Two aspartates, only a valine apart, give this patch its character: they put negative charge on an exposed loop, among threonines, small residues and a few greasy ones. The target is the head decoration protein from Bacillales, and the binder is an antibody Fv. All structures and outcomes here are computed, not observed at the bench, so whether any design truly binds is unknown.

Target: MAESLIQTNSVTFDNLIAGHSEIVTDGITLKAGQAYLKGSVIGLTTATPKGSLVDSTKSDGTQTPYGILTEDVDATTADAPGVVYVRGEFNESKLIFGGTDTIATHKKSLRNAGIITRKTKKA
Starting binder, VH then VL: VH: EVQLVESGGGLVQPGGSLRLSCAASGFIFRGSIIHWVRQAPGKGLEWVAKISVISQKSYYADSVKGRFTISADTSKNTAYLQMNSLRAEDTAVYYCSRQSVDIGSPVPDYWGQGTLVTVSS VL: DIQMTQSPSSLSASVGDRVTITCRASQDISDELAWYQQKPGKAPKLLIYSADTLQSGVPSRFSGSRSGTDFTLTISSLQPEDFATYYCQQDYDLTPFTFGQGTKVEIK

A model of the two together, with the target as the first chain:
Amino acid sequence: MAESLIQTNSVTFDNLIAGHSEIVTDGITLKAGQAYLKGSVIGLTTATPKGSLVDSTKSDGTQTPYGILTEDVDATTADAPGVVYVRGEFNESKLIFGGTDTIATHKKSLRNAGIITRKTKKA
Amino acid sequence: EVQLVESGGGLVQPGGSLRLSCAASGFIFRGSIIHWVRQAPGKGLEWVAKISVISQKSYYADSVKGRFTISADTSKNTAYLQMNSLRAEDTAVYYCSRQSVDIGSPVPDYWGQGTLVTVSS
Amino acid sequence: DIQMTQSPSSLSASVGDRVTITCRASQDISDELAWYQQKPGKAPKLLIYSADTLQSGVPSRFSGSRSGTDFTLTISSLQPEDFATYYCQQDYDLTPFTFGQGTKVEIK
């Protein structure tokens, strides 16, 4: 067995993290009624801070990204705790936005918050 | 475009069983919550069950608890309603629907056209 | 369970009329109420969510309002295509969701 480092399995990993810069996380409360996927861009309401999927059409605070969800969270029937990345470098193709938003909608605000997004190179 | 297509309805005797299917397309199924809502002939809407596809956790109305089982198969983008010990009062059109993910309210926003289940002796 | 009581159960109106349908919740549900339209032989269609917010594509003649536990759907000028049954649905208690019993709007 002489082929110990040959890798052809790039599709076997979920590549949300796209770099080696410092990663900082924060605990949040996700608003009941939804299931949230890893990579969801989360905004927080300003009145009672609860996270939901960022949506630029809102005015309750969730129009502005706070962080990127680190793992799937099921808040279907009740508020649920979640952990978001608030600093780091992330693969923009793995991010999930609300409404009709895209990475173009939020790239600047994410960068200003310390969240760097970039395209990953592919075969 | 979001689509939901129900199938599997039909005529069945009391005490019988039937499995309904809800084929979904046009949205991320793994992150969705799928509902079944029924409507008896000439009557209003009654929520039956929902499933969070991510966790496979299911929830039921009291009227069907123990008799009906909702499930989801992410490889087929399809939700199911297994109905056992059917009763005449289960006669209804059964709709599947997607719970909204993009308007901030957890309400069914897209519905299939329904499939009729008739339970008669 | 939260009960939703709709009134009236049916009404007849002419094209151009202002139509008002009321839904009362058995407890405080904040603004967590939706309105649906269902035409004969068709699936329900979401009209309004969060008590007063129109779903995309819904004509502006539809509006919703809230006063305490009383919720109102208003059609400002009834059109022929508005002949349907209307349901309210609370989403405050997420298990179970509950619907009102419906209001049938018939054209004279």
């Amino acid at each position: 067995m002489a082929e110990s480092l040959i890798q052809t399995n790039s599709v076997t990993f979920d590549n949300l993290i796209a770099g080696h810069s410092e990663i900082v996380t924060d605990g949040i409360t996700l608003k009941a009624g939804q299931a949230y996927l890893k990579g969801s861009v989360i905004g927080l309401t300003t009145a009672t801070p609860k996270g939901s999927l960022v949506d630029s059409t809102k005015s309750d605070g969730t129009q502005t990204p706070y962080g990127i969800l680190t793992e799937d969270v099921d808040a279907t029937t009740a508020d649920a705790p979640g952990v978001v990345y608030v600093r780091g470098e992330f693969n923009e193709s793995k991010l999930i936005f609300g409404g009709t938003d895209t990475i173009a909608t939020h790239k600047k605000s994410l960068r200003n918050a310390g969240i760097i997004t970039r395209k990953t190179k592919k075969a | 475009e979001v689509q939901l297509v129900e199938s599997g309805g039909g005529l069945v005797q009391p005490g019988g069983s039937l499995r309904l299917s809800c084929a979904a397309s046009g949205f991320i199924f793994r992150g969705s919550i799928i509902h079944w809502v029924r409507q008896a002939p000439g009557k209003g809407l009654e929520w039956v069950a929902k499933i969070s596809v991510i966790s496979q956790k299911s929830y039921y109305a009291d009227s069907v608890k123990g008799r009906f089982t909702i499930s989801a198969d992410t490889s087929k983008n399809t939700a199911y309603l297994q109905m056992n010990s059917l009763r005449a009062e289960d006669t209804a059109v059964y709709y599947c629907s997607r719970q909204s993910v993009d308007i901030g309210s957890p309400v069914p926003d897209y519905w299939g056209q329904g499939t009729l289940v008739t339970v008669s002796s | 369970d939260i009960q939703m009581t709709q009134s009236p159960s049916s009404l007849s109106a002419s094209v151009g009329d202002r139509v008002t349908i009321t839904c009362r919740a058995s407890q405080d549900i904040s603004d967590e109420l939706a309105w649906y339209q269902q035409k004969p032989g068709k699936a329900p269609k979401l009209l309004i969510y969060s008590a007063d917010t129109l779903q995309s594509g819904v004509p502006s003649r539809f509006s919703g309002s809230r006063s305490g536990t009383d919720f109102t759907l208003t059609i400002s000028s009834l059109q022929p295509e508005d002949f349907a049954t209307y349901y309210c649905q609370q989403d405050y208690d997420l298990t179970p969701f509950t619907f009102g019993q419906g209001t049938k709007v018939e054209i004279k």

The aspartates are D72 and D74 of the target. Nearby lie A32, G33, Q34, A35 and L37, then D55, K58, T76, T77, I96 and G99. Residues are counted straight along each chain. The starting design has no pose the model trusts, so its contacts can't yet be read. Each round is compared with the best design so far.

Problem: Round one makes VH Y59M/D102Y, swapping an aromatic in CDR-H2 for a flexible thioether and an acid in CDR-H3 for an aromatic. What either old residue touches is unclear. Report the expected binding outcome relative to the best design so far.

Solution: Likely impaired relative to the reference, so the start stands. The new pose is no more trustworthy, and contacts can't explain the drop or divide the blame.

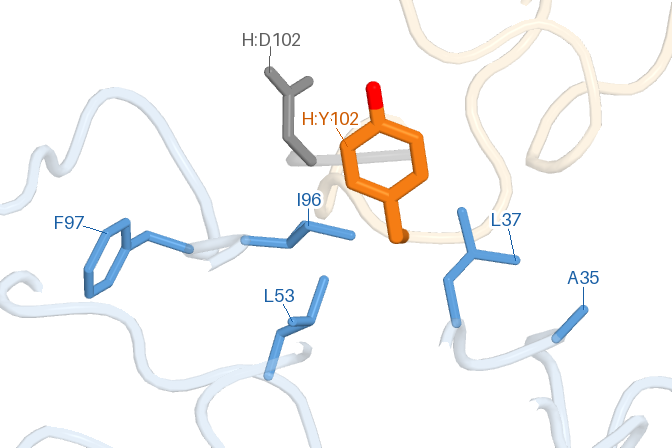
Close-up of VH D102Y, old side chain gray, new one orange, and target residues A35, L37, L53, I96 and F97 blue. Each close-up shows one of several predicted models, with close polar atoms joined by dashes; the text goes by what most predictions agree on, which may be fewer bonds.

Problem: The next change is VH I33L/Y59W, one greasy residue for another in CDR-H1 and a larger aromatic in CDR-H2. Again the old contacts are unreadable. Is this variant expected to keep, gain or lose binding to the target?

Solution: It is likely to lose binding, and the start remains the best design so far. No reliable contacts emerge, so the reason stays open. Still, Y59 has now been replaced in two losing pairs.

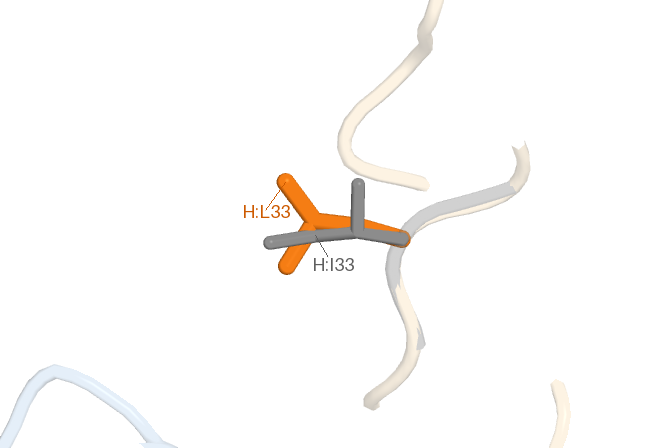
Close-up of VH I33L, with no target residue close enough to be drawn.

Problem: Now VH S55D/D102Y puts an acid into CDR-H2 and brings back the CDR-H3 tyrosine. The old residues' contacts are still unknown. True or false: this pair strengthens binding to the target.

Solution: False; predicted binding gets weaker, and the start is kept. The pose stays uncertain. One plausible inference is that a new acid is unwelcome near the target's aspartates, but the pair doesn't isolate it.

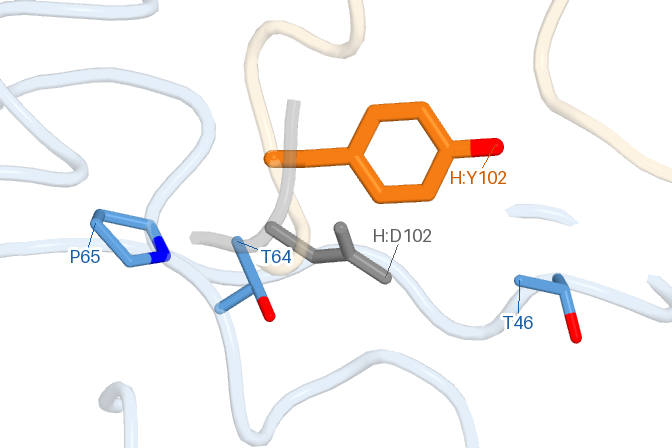
Close-up of VH D102Y, with target residues T46, T64 and P65 drawn.

Problem: VH R30K/S105P trades one positive charge for another in CDR-H1 and a small polar residue for a rigid one in CDR-H3. No trusted contacts exist for either. Does the pair impair binding of this binder to the target?

Solution: Yes, binding is predicted to be impaired, and the start stays in place. Lysine keeps the charge of R30, so charge alone doesn't account for the loss; the contacts can't say what does.

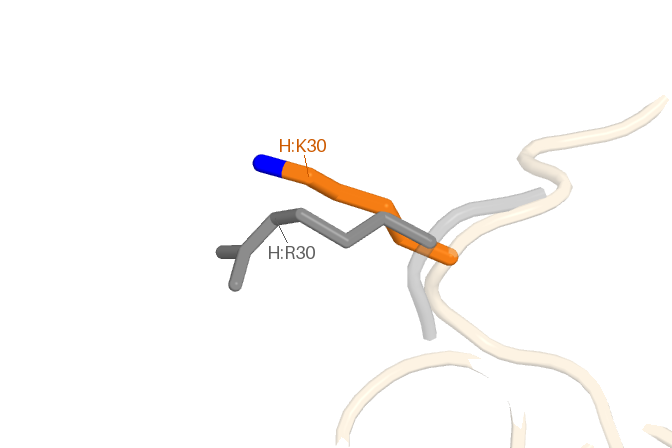
Close-up of VH R30K, with no target residue close enough to be drawn.

Problem: Attention moves to the light chain: VL F97Y, in CDR-L3, adds a hydroxyl to an aromatic ring. The old residue has no readable contact. Report the expected binding outcome relative to the best design so far.

Solution: Likely improved relative to the reference, so VL F97Y is carried forward. Y97 itself holds no lasting contact with the target. Any benefit is probably indirect, and the contacts don't show how it arises.

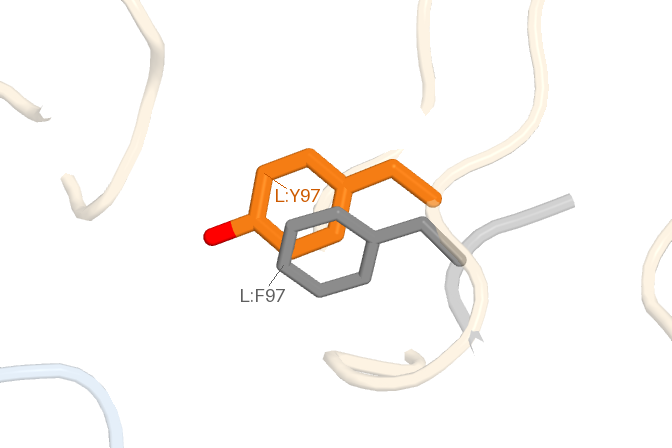
Close-up of VL F97Y, with no target residue close enough to be drawn.

Problem: Contacts can now be read. In CDR-H3, V101 lightly meets the target's Q34 and L53, while P106 rests against its G33. The change is VH V101R/P106W. Is binding expected to be kept, gained or lost?

Solution: Binding is likely to be lost, by a large margin, and the design with VL F97Y stays. Neither new residue has a trustworthy placement. The much bulkier tryptophan may not fit where proline met G33, though the arginine could share the blame.

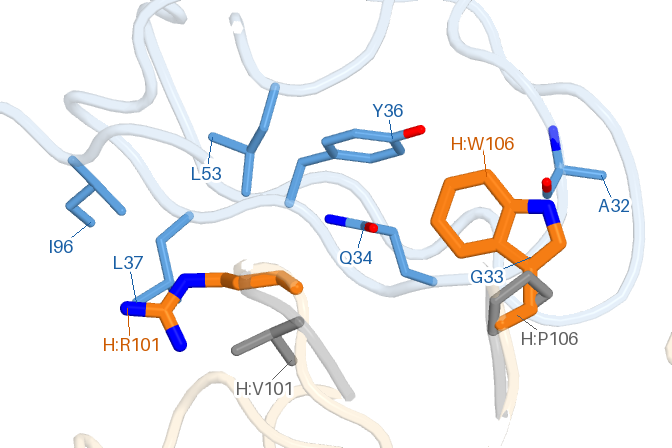
Close-up of VH P106W and V101R, with target residues A32, G33, Q34, Y36, L37, L53 and I96 drawn.

Problem: In CDR-H2, S52 hydrogen-bonds to the target's D74 and T76 and also packs against T76. In CDR-H3, D102 pairs backbone to backbone with G99. True or false: VH S52A/D102Y strengthens binding to the target.

Solution: True, predicted binding improves, and both changes are carried forward. A52 gives up the hydrogen bonds but keeps the T76 packing; Y102 keeps the backbone pairing, which doesn't depend on its side chain. Elsewhere, VH Q99 and the backbone of VH I103 gain hydrogen bonds to Q34, and VL L94 packs on T77. These gains may outweigh the loss, but the two changes can't be separated. D102Y lost in earlier company, so it is no sure improvement by itself.

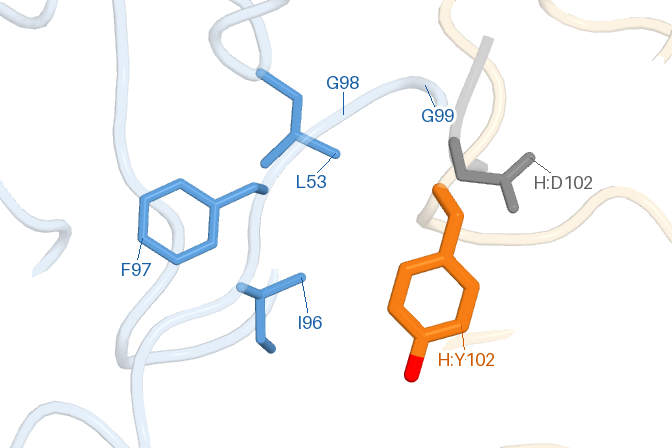
Close-up of VH D102Y, with target residues L53, I96, F97, G98 and G99 drawn.

Problem: Next is VH V53I/G104S. V53, in CDR-H2, has no lasting target contact, and G104, in CDR-H3, only brushes Q34. Does the pair impair binding of this binder to the target?

Solution: No, it is predicted to improve binding, and the pair joins the best design so far. I53 still makes no lasting contact, while S104 hydrogen-bonds to and packs on the target's D55. Serine's polar side chain offers what glycine lacks, a likely help, even as Q99 loses its bond to Q34.

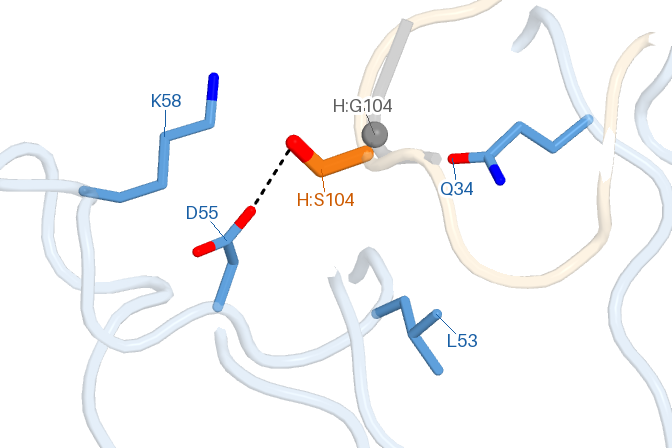
Close-up of VH G104S, with target residues Q34, L53, D55 and K58 drawn.

Problem: VH V101 now packs on the target's L37, while VL P96, in CDR-L3, holds nothing on the target. The change is VH V101Q/VL P96R. Report the expected binding outcome relative to the best design so far.

Solution: Likely improved relative to the reference, and both changes are kept. Q101 spreads light contact over Q34, A35, L37, L53 and I96; R96 holds no lasting contact. VH Q99 regains its bond to Q34, VH S104 switches from D55 to K58, and VL T95 packs on T77. Against that, VH Y102 stops packing on I96 and VL E32 loses a salt bridge with K31. The polar gains may outweigh these losses, but neither change is isolated.

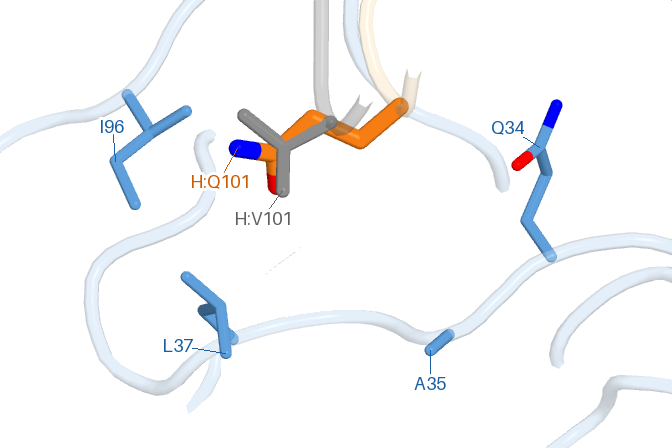
Close-up of VH V101Q, with target residues Q34, A35, L37 and I96 drawn.

Problem: VH R30, in CDR-H1, forms a salt bridge with the target's D72, and VH S105, in CDR-H3, grazes Q34. Is the VH R30H/S105D variant expected to keep, gain or lose binding?

Solution: It is likely to lose binding, so the best design so far is unchanged. H30 only skims L37 and D72, while the backbone of D105 hydrogen-bonds to Q34. Losing the salt bridge is the likelier cause, since histidine is a weaker partner for an acid.

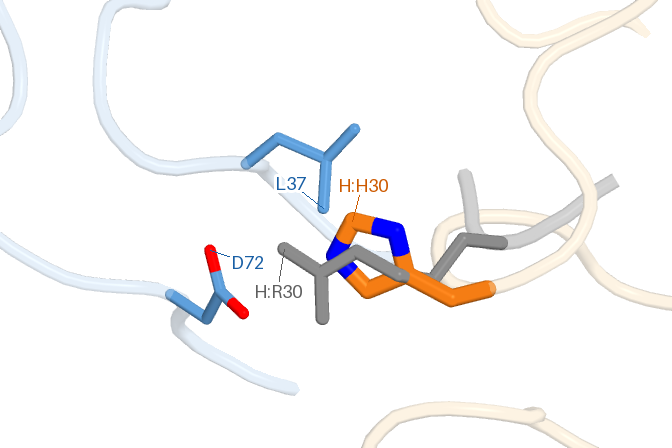
Close-up of VH R30H, with target residues L37 and D72 drawn.

Problem: The same CDR-H3 acid returns with a different partner, VH S105D/VL D31N. S105 grazes Q34, and D31, in CDR-L1, has no lasting target contact. True or false: this pair strengthens binding.

Solution: False; predicted binding is essentially unchanged, and the pair isn't carried forward. D105 again bonds to Q34 through its backbone, and N31 stays out of contact. With R30 intact, the acid is tolerated here, which fits the salt bridge mattering in the previous round.

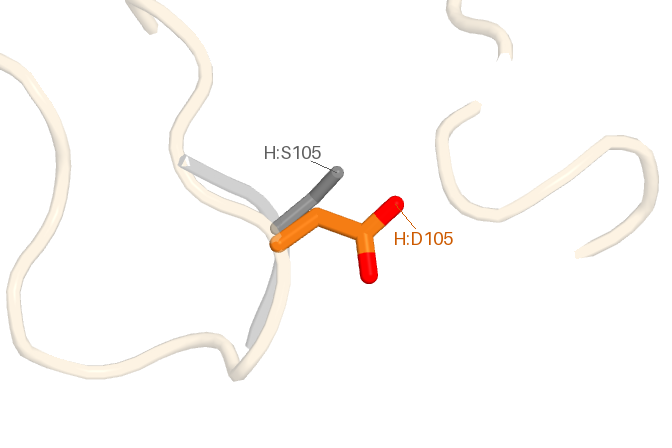
Close-up of VH S105D, with no target residue close enough to be drawn.

Problem: VH R30S/I54K removes the arginine that pairs with D72 and changes a CDR-H2 isoleucine that packs on the target's A35 and D74. Does it impair binding?

Solution: Yes, binding is predicted to be badly impaired, and the best design so far stays. Neither new residue has a trusted placement. Serine can't replace the charge, and lysine gives up greasy packing; either or both may be responsible.

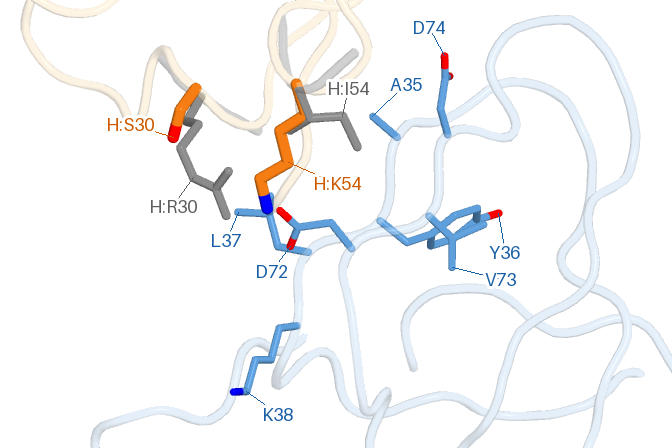
Close-up of VH I54K and R30S, with target residues A35, Y36, L37, K38, D72, V73 and D74 drawn.

Problem: Three changes come together in VH Q56G/S105D/VL D91Y. Q56 (CDR-H2) and D91 (CDR-L3) have no lasting target contact; S105 touches Q34 lightly. Report the expected binding outcome relative to the best design so far.

Solution: Likely improved relative to the reference, and all three are carried forward. G56 and Y91 still hold nothing on the target. D105 lightly touches Q34 and K58, where opposite charges may help a little, but the contacts don't fully explain the gain.

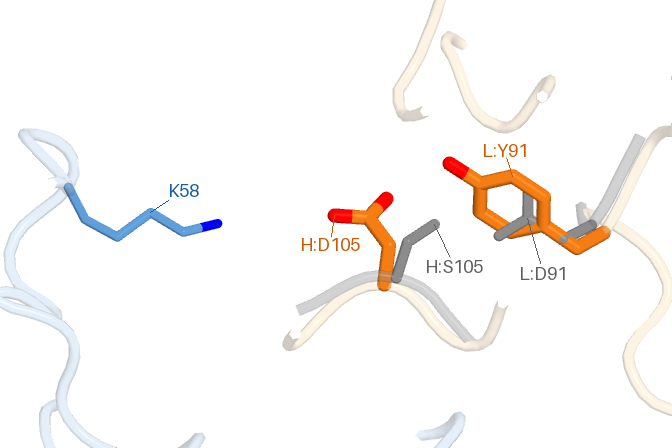
Close-up of VH S105D and VL D91Y, with target residue K58 drawn.

Problem: VH S55, in CDR-H2, hydrogen-bonds to and packs on the target's D74; VH S104 hydrogen-bonds to K58. Is the VH S55I/S104G variant expected to keep, gain or lose binding?

Solution: It is likely to lose binding heavily, and the best design so far stands. No trustworthy pose remains. Both replacements lack a polar side chain, so the loss of the two hydrogen bonds is a reasonable explanation, with the shares unknown.

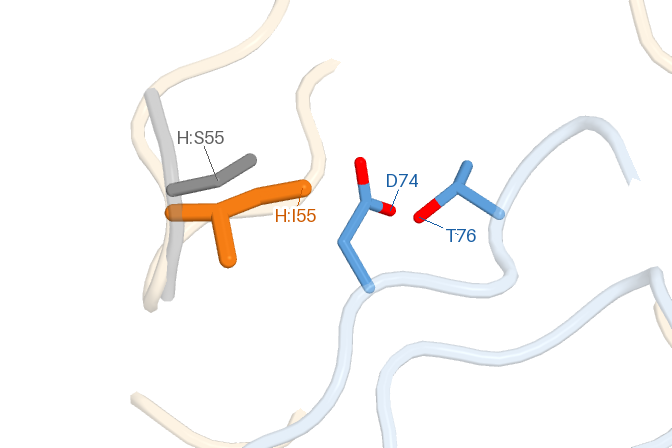
Close-up of VH S55I, with target residues D74 and T76 drawn.

Problem: VL L94, in CDR-L3, packs on the target's A32, G33 and T77. True or false: VL L94E strengthens binding.

Solution: False; predicted binding gets much weaker, and L94 is kept. E94 only grazes A32, G33, T76 and T77. VH I28 newly packs on L37 and I96, and the backbone of VH S104 bonds to Q34, but Q99 loses its own bond there. A charged side chain probably suits this small, largely nonpolar spot poorly, and here the change stands alone.

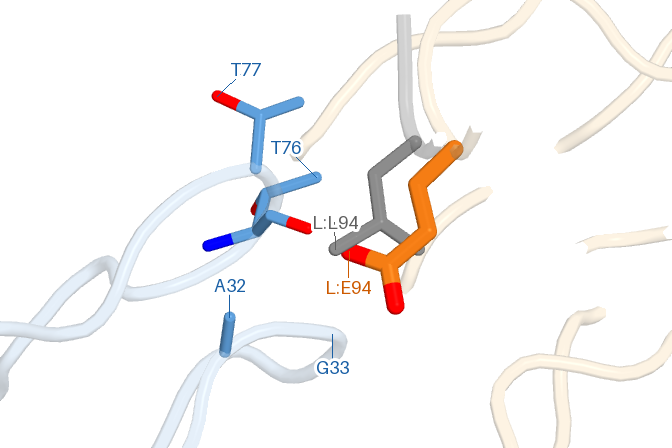
Close-up of VL L94E, with target residues A32, G33, T76 and T77 drawn.

The overall best is therefore the design reached with VH Q56G/S105D/VL D91Y. It is predicted to be far better than the start, with a confident interface.

Final binder, VH then VL: VH: EVQLVESGGGLVQPGGSLRLSCAASGFIFRGSIIHWVRQAPGKGLEWVAKIAIISGKSYYADSVKGRFTISADTSKNTAYLQMNSLRAEDTAVYYCSRQSQYISDPVPDYWGQGTLVTVSS VL: DIQMTQSPSSLSASVGDRVTITCRASQDISDELAWYQQKPGKAPKLLIYSADTLQSGVPSRFSGSRSGTDFTLTISSLQPEDFATYYCQQYYDLTRYTFGQGTKVEIK

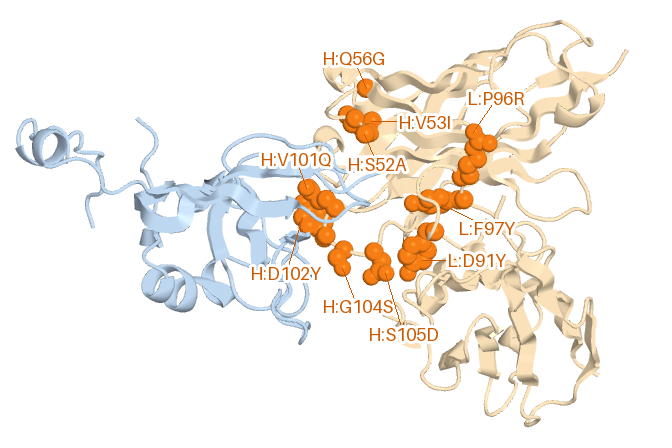
The whole final complex, target pale blue and binder pale orange, with side chains that differ from the start as orange spheres.

What does this target want from a binder? The predictions favor a positive charge facing D72: arginine at VH 30 supplies it, and lysine, histidine and serine all appear in losing pairs. Near D74, they favor a small polar residue at VH 55 and a greasy one at VH 54, with an added acid or lost polarity at 55 best avoided, though those tests were paired. VH Y59 packs on T76 and T77, and neither methionine nor tryptophan fared well in its place.

Around Q34, the CDR-H3 loop wants hydrogen bonds, from the side chain of Q99 and the backbones of S100 and I103. Serine at VH 104 suits K58, and proline at VH 106 suits the tight space by G33. The clearest single lesson is VL 94: keep it greasy, not acidic. The gains at VL 97, and in the groups containing VL 96 and VL 91, come without direct contacts, so they are worth keeping but not worth turning into rules.